The target was a bacterial dinitrogenase iron-molybdenum cofactor biosynthesis domain-containing protein.

Target sequence: MAHVAIPVFRSRIAPVFDSCLRVLLIHIENDHEIKRTELRFDNLSSSERIAALQRAGVTTLICGGISEVLHTMLQSSGVCTITGIAGHVEEVLAAFLANRLDEPQFYMPGRRASRERPLPDPRGSLK

Starting binder sequence: NTEIKIEKAILQLFKYEKKVNPPAFKGKSEKEALKIFLKHFKPYFEKEGIEKPFEKLEKLLNQ

Predicted starting complex, target first:
């Protein structure tokens, strides 16, 4: 059972998590979407954004850009983060469910420089 | 205002890009780094439908 959070702008992945207004929350079972809801992040502080994802039981965040502070806070909370992603939400979600999100068509221009992560950390990538 | 929030998001994305791709900006002034970023991300902004705030920033850098 997994809950995936996706910051959105119109029909696409929002450019950054830090200032996004809407987050799509997708409940997944057996590699299938069971339901989805939308969270409103209007006027939430950084800590409130993290708390909202934790309260919703989010296990994975798929986003474009994200500040170092929020990224560190999410990783410390055990949330798997997939950053530097761009594209239409439905195509990104379908690729995630098919284990094909690690393809260049979904990368923001700068993400191609480092496939796994920019840092040589021992962290798990997708738990 | 949606355009103002998009401009802020573009600048936040610039900070993100500098963090995840440091060699691309080594030895560059802030203004020059921003120009490199905007040029590299131009296709992305066009595909995402946010080219108008991008063009505004690009114009300001060329004044």
């Amino acid at each position: 059972m997994a809950h995936v959070a996706i910051p959105v702008f119109r029909s696409r992945i929002a450019p950054v998590f830090d200032s996004c207004l809407r987050v799509l929350l997708i409940h997944i079972e057996n590699d299938h979407e069971i339901k989805r809801t939308e969270l409103r992040f209007d006027n939430l502080s950084s800590s409130e954004r993290i708390a909202a994802l934790q309260r919703a039981g989010v296990t994975t965040l798929i986003c474009g850009g994200i500040s170092e502070v929020l990224h560190t806070m999410l990783q410390s909370s055990g949330v798997c983060t997939i950053t530097g992603i761009a594209g239409h939400v439905e195509e990104v979600l379908a690729a995630f469910l098919a284990n094909r999100l690690d393809e260049p068509q979904f990368y923001m221009p700068g993400r191609r420089a480092s496939r796994e992560r920019p840092l040589p950390d021992p962290r798990g990538s997708l738990k | 205002n949606t355009e103002i929030k998009i401009e802020k998001a573009i600048l936040q994305l610039f900070k993100y890009e500098k963090k995840v791709n440091p060699p691309a900006f080594k030895g560059k002034s802030e203004k020059e780094a921003l120009k490199i970023f905007l040029k590299h991300f131009k296709p992305y902004f066009e595909k995402e439908g946010i080219e108008k705030p991008f063009e505004k920033l690009e114009k300001l850098l060329n004044q």

All the structures and binding effects that follow came from computer prediction, not from measurements at the bench.

## Positions 16 and 41

The first variant had glutamine in place of both Tyr16 and Phe41. Tyr16, on the binder's first helix, lay against the target's Gly65, Ile66, Thr83 and Gly84, hydrogen bonding to Thr83 and the Gly84 backbone. Phe41, on the second helix, covered the target's Met108 and Pro109.

Predicted binding was greatly reduced, and the starting binder remained the working design. The variant could not be placed reliably. Losing the aromatic surfaces probably hurt, though neither replacement could be blamed individually.

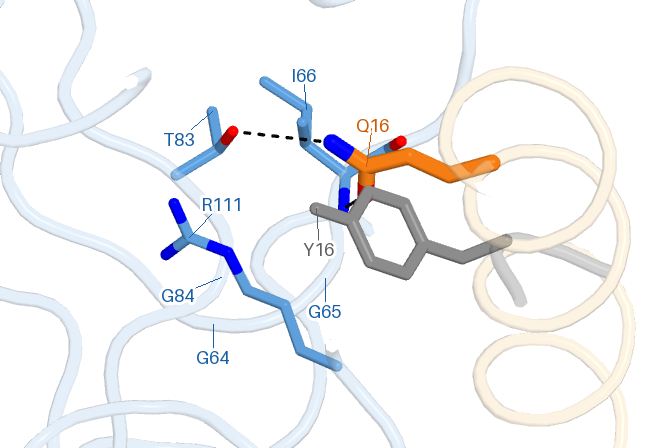
Glutamine (orange) in place of Tyr16 (gray), with target residues including Gly65, Ile66, Thr83 and Gly84 in blue. These views use one predicted model apiece and draw its polar contacts as dashes; the discussion ignores those that don't recur across predictions.

## Positions 5 and 47

Next came arginine in place of Lys5 and aspartate in place of Lys47. Lys5 rested on the target's Leu21, while Lys47 only grazed the target's Arg12.

The pair underperformed badly in silico and was dropped. No dependable binding position emerged, and such modest original contacts did not explain why.

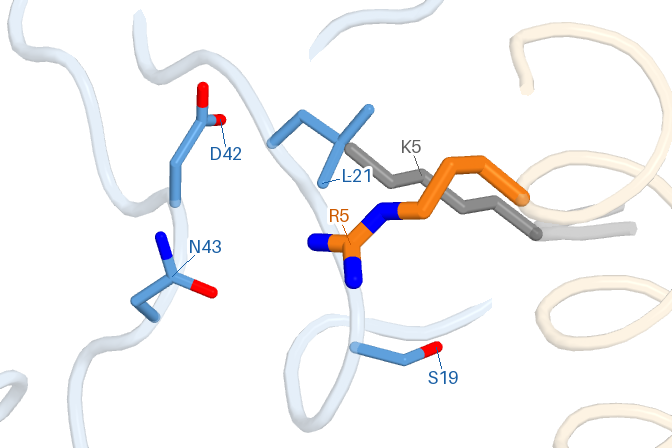
Arginine in place of Lys5, near the target's Ser19, Leu21 and Asn43.

## Position 19

This variant carried arginine in place of Lys19, a first-helix residue that leaned on the target's Glu68.

It was expected to be a much stronger binder and became the working design. Arg19 kept the Glu68 contact and added a hydrogen bond to the target's Ile66 backbone. Arginine preserves the positive charge but ends in a broad guanidinium group with more hydrogen-bond donors, which plausibly let it reach the backbone while staying beside the acid.

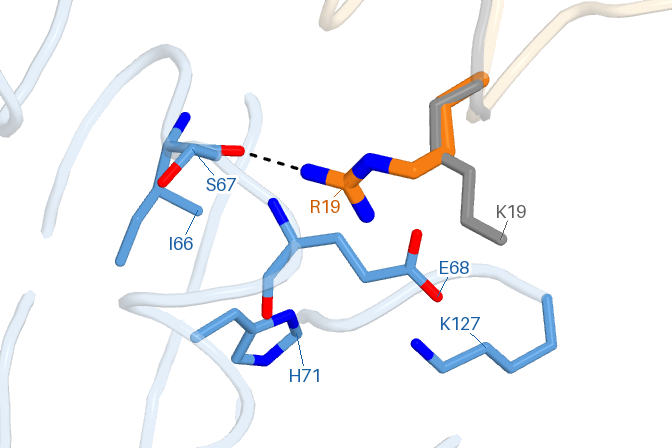
Arginine in place of Lys19, with the target's Ile66, Ser67 and Glu68.

## Position 17

Here the binder had lysine in place of Glu17, which brushed the target's Pro109 and Gly110.

The replacement was predicted to be highly damaging and was not kept. The model found no convincing complex. Reversing the charge may have disturbed the binder's lysine-rich helix or its approach to the target, but the faint contacts gave no clear answer.

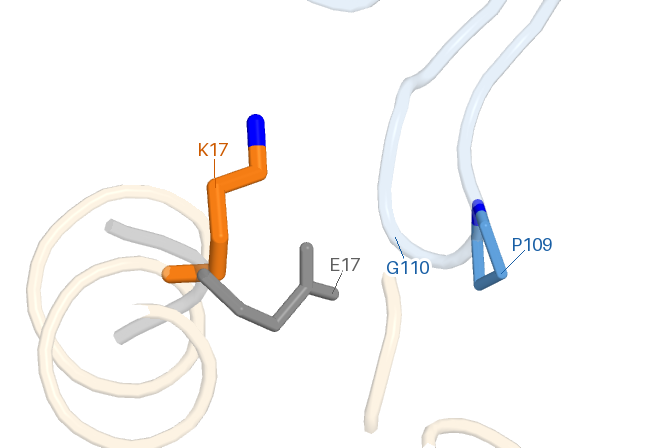
Lysine in place of Glu17, beside the target's Pro109 and Gly110.

## Position 41

Then came asparagine in place of Phe41, whose ring sat on the target's Pro109 in the working design.

Predicted binding fell sharply, so phenylalanine stayed. The binder adopted a different orientation, with Asn41 hydrogen bonded to the target's Arg10. A small polar amide was probably a poor substitute for a ring against proline, and a new hydrogen bond did not amount to a better interface.

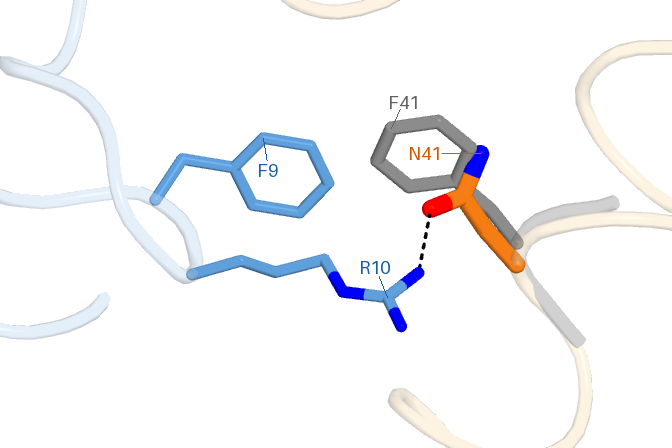
Asparagine in place of Phe41, with the old binder laid onto the new pose near the target's Phe9 and Arg10.

## Positions 4 and 49

The next variant combined leucine in place of Ile4 with serine in place of Gly49. Ile4 had no lasting contact with the target. Gly49, in the loop after the second helix, made a backbone hydrogen bond to the target's Arg10.

This variant was expected to be a far weaker binder and was set aside. Its placement was uncertain. Glycine allows backbone angles that serine adopts less easily, so the loop may have been strained, although Leu4 could also have contributed.

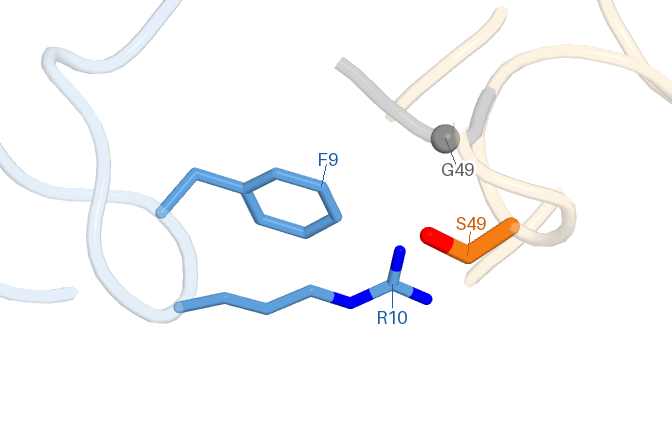
Serine in place of Gly49, with the variant laid onto the earlier design's pose beside the target's Phe9 and Arg10.

## Position 41 again

This time the binder had tryptophan in place of Phe41, the ring on the target's Pro109.

It underperformed in silico and was not adopted. Trp41 touched both Met108 and Pro109 on the target, but the binder shifted. Its Leu13 traded the target's Val16 for Pro15, its Tyr16 and His40 gained the target's Met108 and Gly110 respectively, and its Tyr44 lost Met108. The larger ring seemed to suit the chemistry of this patch while displacing its neighbours.

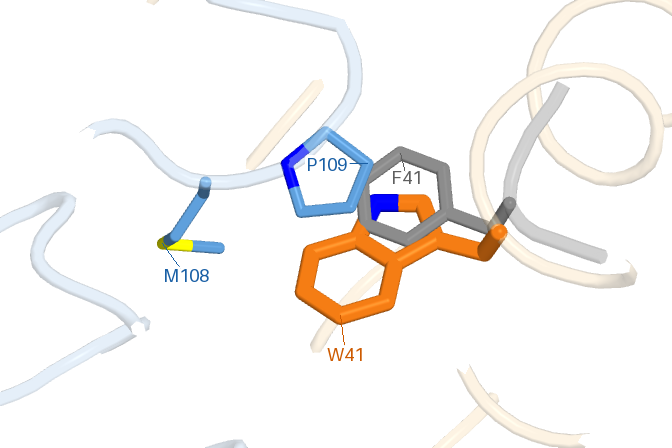
Tryptophan in place of Phe41, against the target's Met108 and Pro109.

## Position 12

The following variant had arginine in place of Gln12. From the first helix, this glutamine lay against the target's Val16 and hydrogen bonded to the target's Ser19.

Predicted binding was severely reduced, and Gln12 was retained. No reliable arrangement of the chains was found. A longer, charged side chain probably could not reproduce the fit of the neutral amide.

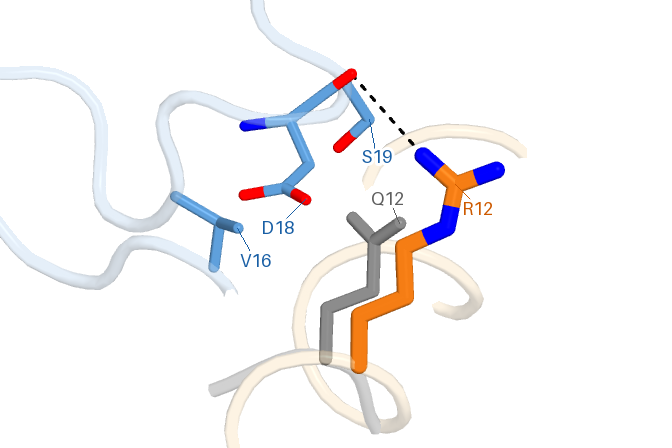
Arginine in place of Gln12, near the target's Val16, Asp18 and Ser19.

## Position 16

Asparagine in place of Tyr16 was then tried alone. The tyrosine spanned the target's Gly65, Ile66, Thr83 and Gly84, with hydrogen bonds to the last two.

The replacement was predicted to be very damaging and was discarded. The model could not settle on a complex. Like the glutamine tried earlier, asparagine can hydrogen bond, but it lacks the reach and flat face that probably let tyrosine cover this glycine-rich surface.

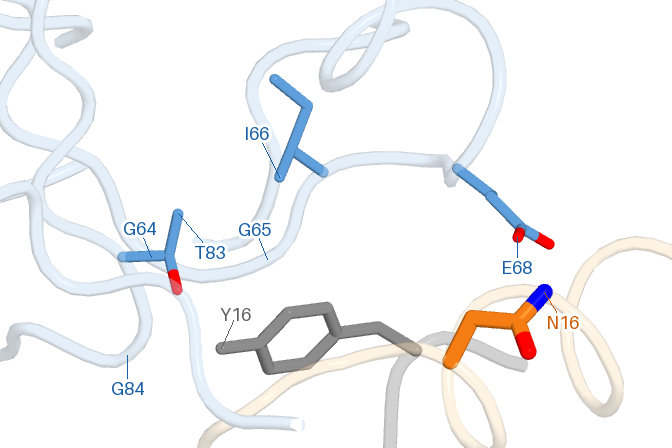
Asparagine in place of Tyr16, with the variant laid onto the earlier design's pose by the target's Gly65, Ile66, Thr83 and Gly84.

## Positions 4 and 41

Glutamate in place of Ile4 was paired with tryptophan in place of Phe41. Ile4 made no persistent target contact, and Phe41 rested on the target's Pro109.

The combination underperformed heavily in silico, leaving the working design as it was. Glu4 did not engage the target, and Trp41 again met Met108 and Pro109 in a shifted complex. The binder's Leu13, Tyr16 and His40 gained the same partners as with tryptophan alone, while its Tyr44 lost the target's Met108 and its Tyr16 no longer lay against Thr83. The recurring shift pointed to tryptophan's bulk, but did not clearly explain the larger predicted loss.

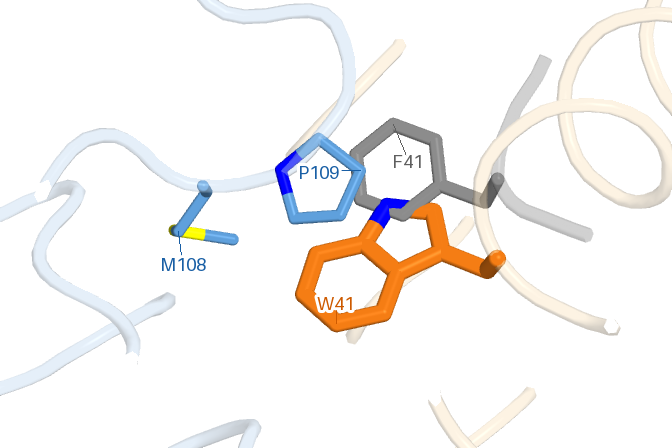
Tryptophan in place of Phe41, next to the target's Met108 and Pro109.

## Position 21

This variant had tyrosine in place of Asn21, a binder loop residue that just reached the target's Gly110.

It was expected to be a weaker binder and was not carried forward. Tyr21 spread over the target's Gly110, Arg111 and Leu119 and hydrogen bonded to the Arg111 backbone. The binder's Phe41 gained Gly110, but its His40 lost Pro109. The added surface evidently did not compensate, perhaps because asparagine helped shape the loop.

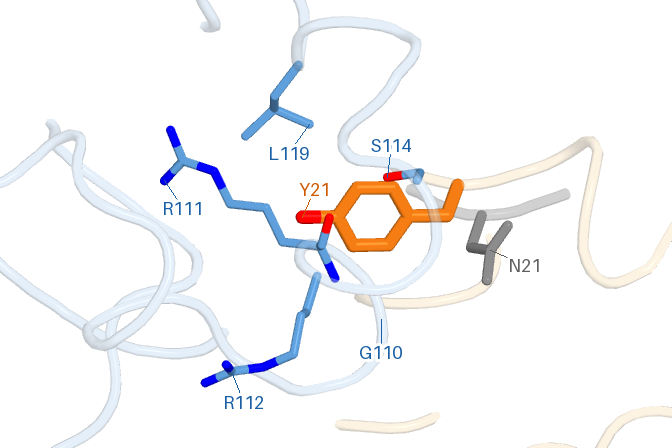
Tyrosine in place of Asn21, with the target's Gly110, Arg111 and Leu119.

## Position 50

Next was asparagine in place of Ile50, which sat in a binder loop against the target's Phe9.

Predicted binding was reduced, so isoleucine stayed. Asn50 still touched Phe9. The binder's Phe45 also gained the target's Pro15, and its Glu48 made a backbone hydrogen bond to the target's Arg10. Even so, a polar amide was probably a poorer partner for the aromatic ring than a branched hydrocarbon.

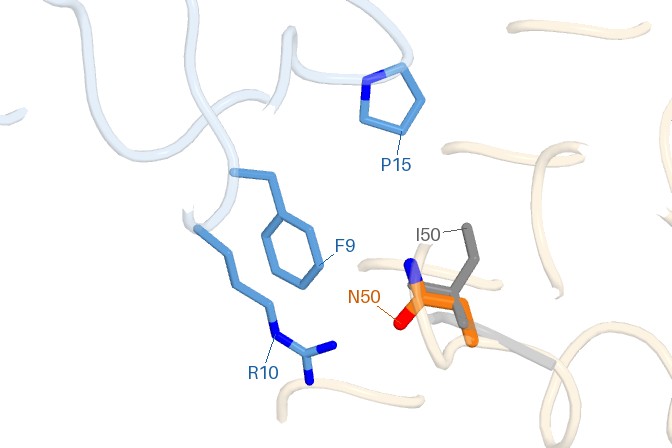
Asparagine in place of Ile50, near the target's Phe9, Arg10 and Pro15.

## Position 21 again

Another variant had methionine in place of Asn21, the loop residue at the edge of the target's Gly110.

This was predicted to be strongly damaging, and it was rejected. Met21 settled against Gly110, while the binder's His40 again lost the target's Pro109. Both larger replacements thus gave up the same contact, suggesting that compact asparagine better preserved the local geometry.

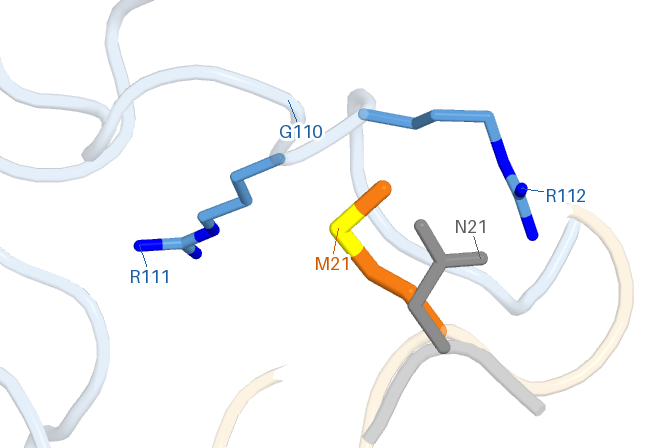
Methionine in place of Asn21, beside the target's Gly110, Arg111 and Arg112.

## Positions 2 and 19

Isoleucine in place of Thr2 came together with lysine in place of Arg19. Thr2 had no regular target partner, whereas Arg19 touched the target's Glu68 and hydrogen bonded to its Ile66 backbone.

The variant fell far behind the working design in silico and was dropped. It had no trustworthy placement. Giving up arginine's earlier gain probably mattered, but the starting binder had docked with lysine here, so Ile2 may have contributed too.

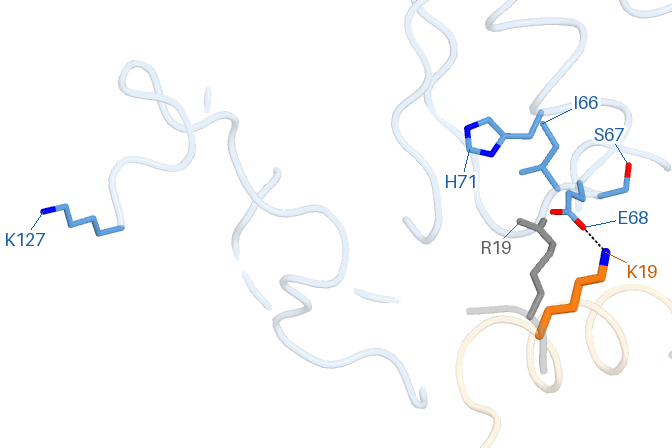
Lysine in place of Arg19, with the target's Ile66, Ser67 and Glu68.

## Positions 4 and 9

The binder next received phenylalanine in place of Ile4 and glycine in place of Ala9, both in the first helix. Ile4 lacked a consistent target contact, and Ala9 lightly touched the target's Val16 and Ser19.

Predicted binding was much reduced, and neither replacement was kept. The model could not position the binder with confidence. Glycine tends to destabilize helices and may have loosened this one, though its effect could not be separated from that of Phe4.

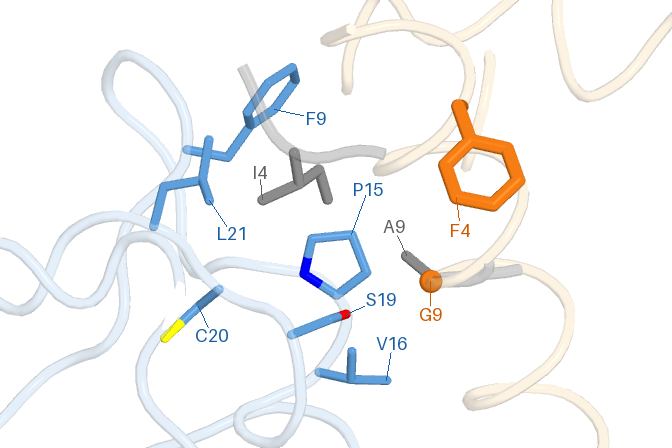
Phenylalanine in place of Ile4 and glycine in place of Ala9, with the variant laid onto the earlier design's pose near the target's Val16, Ser19 and Leu21.

## Position 41 revisited

Alanine in place of Phe41 exchanged the ring on the target's Pro109 for a methyl group.

The variant was expected to be a much weaker binder, and Phe41 stayed. No well-defined complex appeared. Alongside asparagine and tryptophan, this suggested that the site needed both hydrophobic surface and a particular size: alanine offered too little, and tryptophan too much.

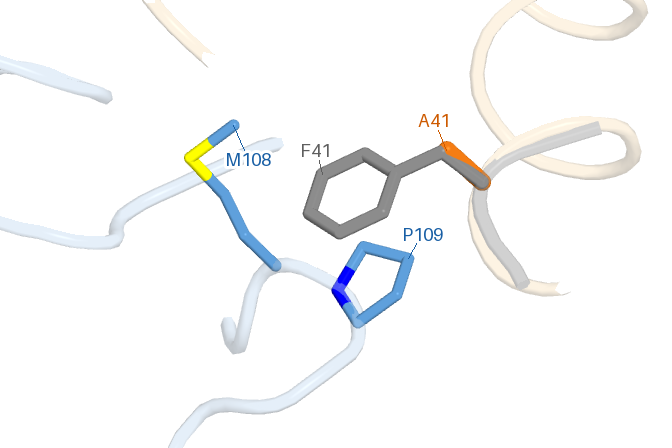
Alanine in place of Phe41, with the variant laid onto the earlier design's pose by the target's Met108 and Pro109.

## Positions 4 and 48

This variant joined glutamate in place of Ile4 with leucine in place of Glu48. Ile4 had no stable target contact. Glu48, at the end of the second helix, lay against the target's Arg12 and formed a salt bridge with it.

The pair outperformed the working design in silico, and both replacements were carried forward. Glu4 stayed clear of the target. Leu48 nestled against the target's Phe9, Arg12 and Pro15 and made a backbone hydrogen bond to Arg10. The binder's Leu13 also gained the target's Pro15, and its Lys47 settled against Arg12. Covering this hydrophobic patch plausibly outweighed the lost salt bridge, although Leu48 was never tried alone.

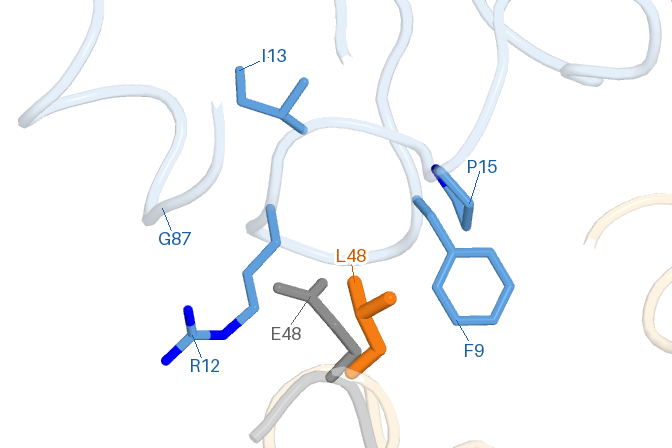
Leucine in place of Glu48, among the target's Phe9, Arg12 and Pro15.

## Positions 5 and 17

The new working design was given arginine in place of Lys5 and lysine in place of Glu17. Lys5 now only skimmed the target's Leu21 and Asn43, and Glu17 its Gly110.

Together they were predicted to be severely damaging and were discarded. The binder docked differently, with neither new residue holding on to the target. Lys17 had already underperformed alone, so the charge reversal was a plausible cause, but Arg5 could not be excluded.

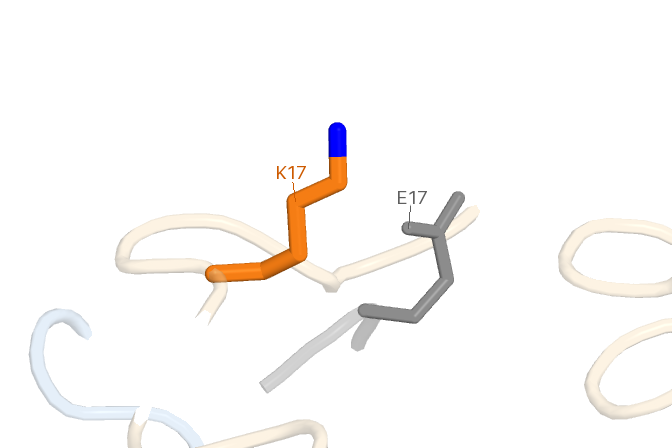
Lysine in place of Glu17, with the old binder laid onto the new pose and no target residue close enough to be drawn.

## Positions 5 and 24

Arginine in place of Lys5 was also combined with proline in place of Ala24. Lys5 made glancing contact with the target's Leu21 and Asn43, while Ala24, in a binder loop, had no lasting partner on the target.

Predicted binding dropped steeply, and the working design stood. The variant's position could not be resolved. Proline may have overconstrained a loop that already held Pro22 and Pro23. Every variant containing Arg5 had also underperformed, though always with a second replacement.

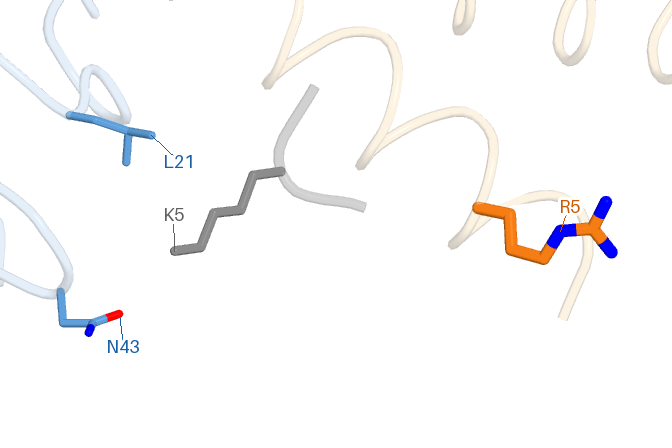
Arginine in place of Lys5, with the variant laid onto the earlier design's pose near the target's Leu21 and Asn43.

## What the predictions favored

The best design had glutamate in place of Ile4, arginine in place of Lys19 and leucine in place of Glu48. It far outperformed the starting binder in silico, and its interface was predicted with confidence.

Final binder sequence: NTEEKIEKAILQLFKYEKRVNPPAFKGKSEKEALKIFLKHFKPYFEKLGIEKPFEKLEKLLNQ

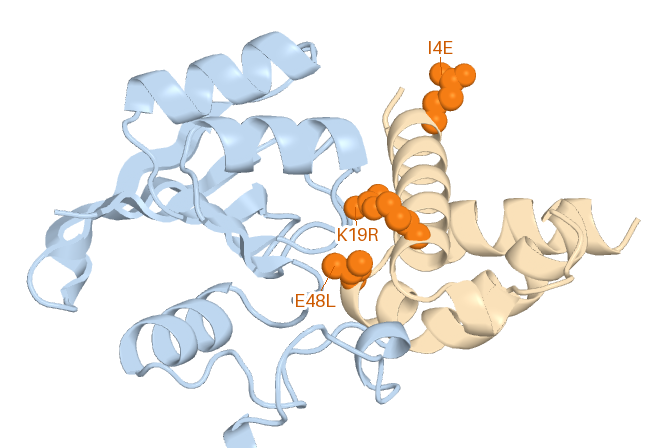
The whole final complex, with the target in pale blue, the binder in pale orange and the side chains that differ from the start as orange spheres.

On the binder's first helix, the predictions favored glutamine at 12 against the target's Val16 and Ser19, tyrosine at 16 for packing and hydrogen bonding around Gly65, Ile66, Thr83 and Gly84, and arginine at 19 for the Ile66 backbone and Glu68. The binder's Leu13 covered the target's Pro15, Val16 and Met108, and its Val20 met Arg115, though neither was varied.

On the second helix, they favored phenylalanine at 41 over the target's Met108 and Pro109, flanked by the binder's unvaried His40 and Tyr44. Around the target's Phe9, Arg12 and Pro15, they favored hydrophobic side chains: isoleucine at 50 and, tested only alongside Glu4, leucine at 48. The backbone of the binder's Leu48 and Gly49 hydrogen bonded to the target's Arg10.

The predictions argued against small or polar substitutes for the binder's Tyr16 and Phe41, extra bulk at 21 or 41, asparagine at 50, and positive charge at 12 or 17. Arginine at 5, glycine at 9, proline at 24 and serine at 49 were suspect only as members of pairs. Added contacts alone were a poor guide, and the favored designs gained theirs while keeping the aromatic side chains seated on the target.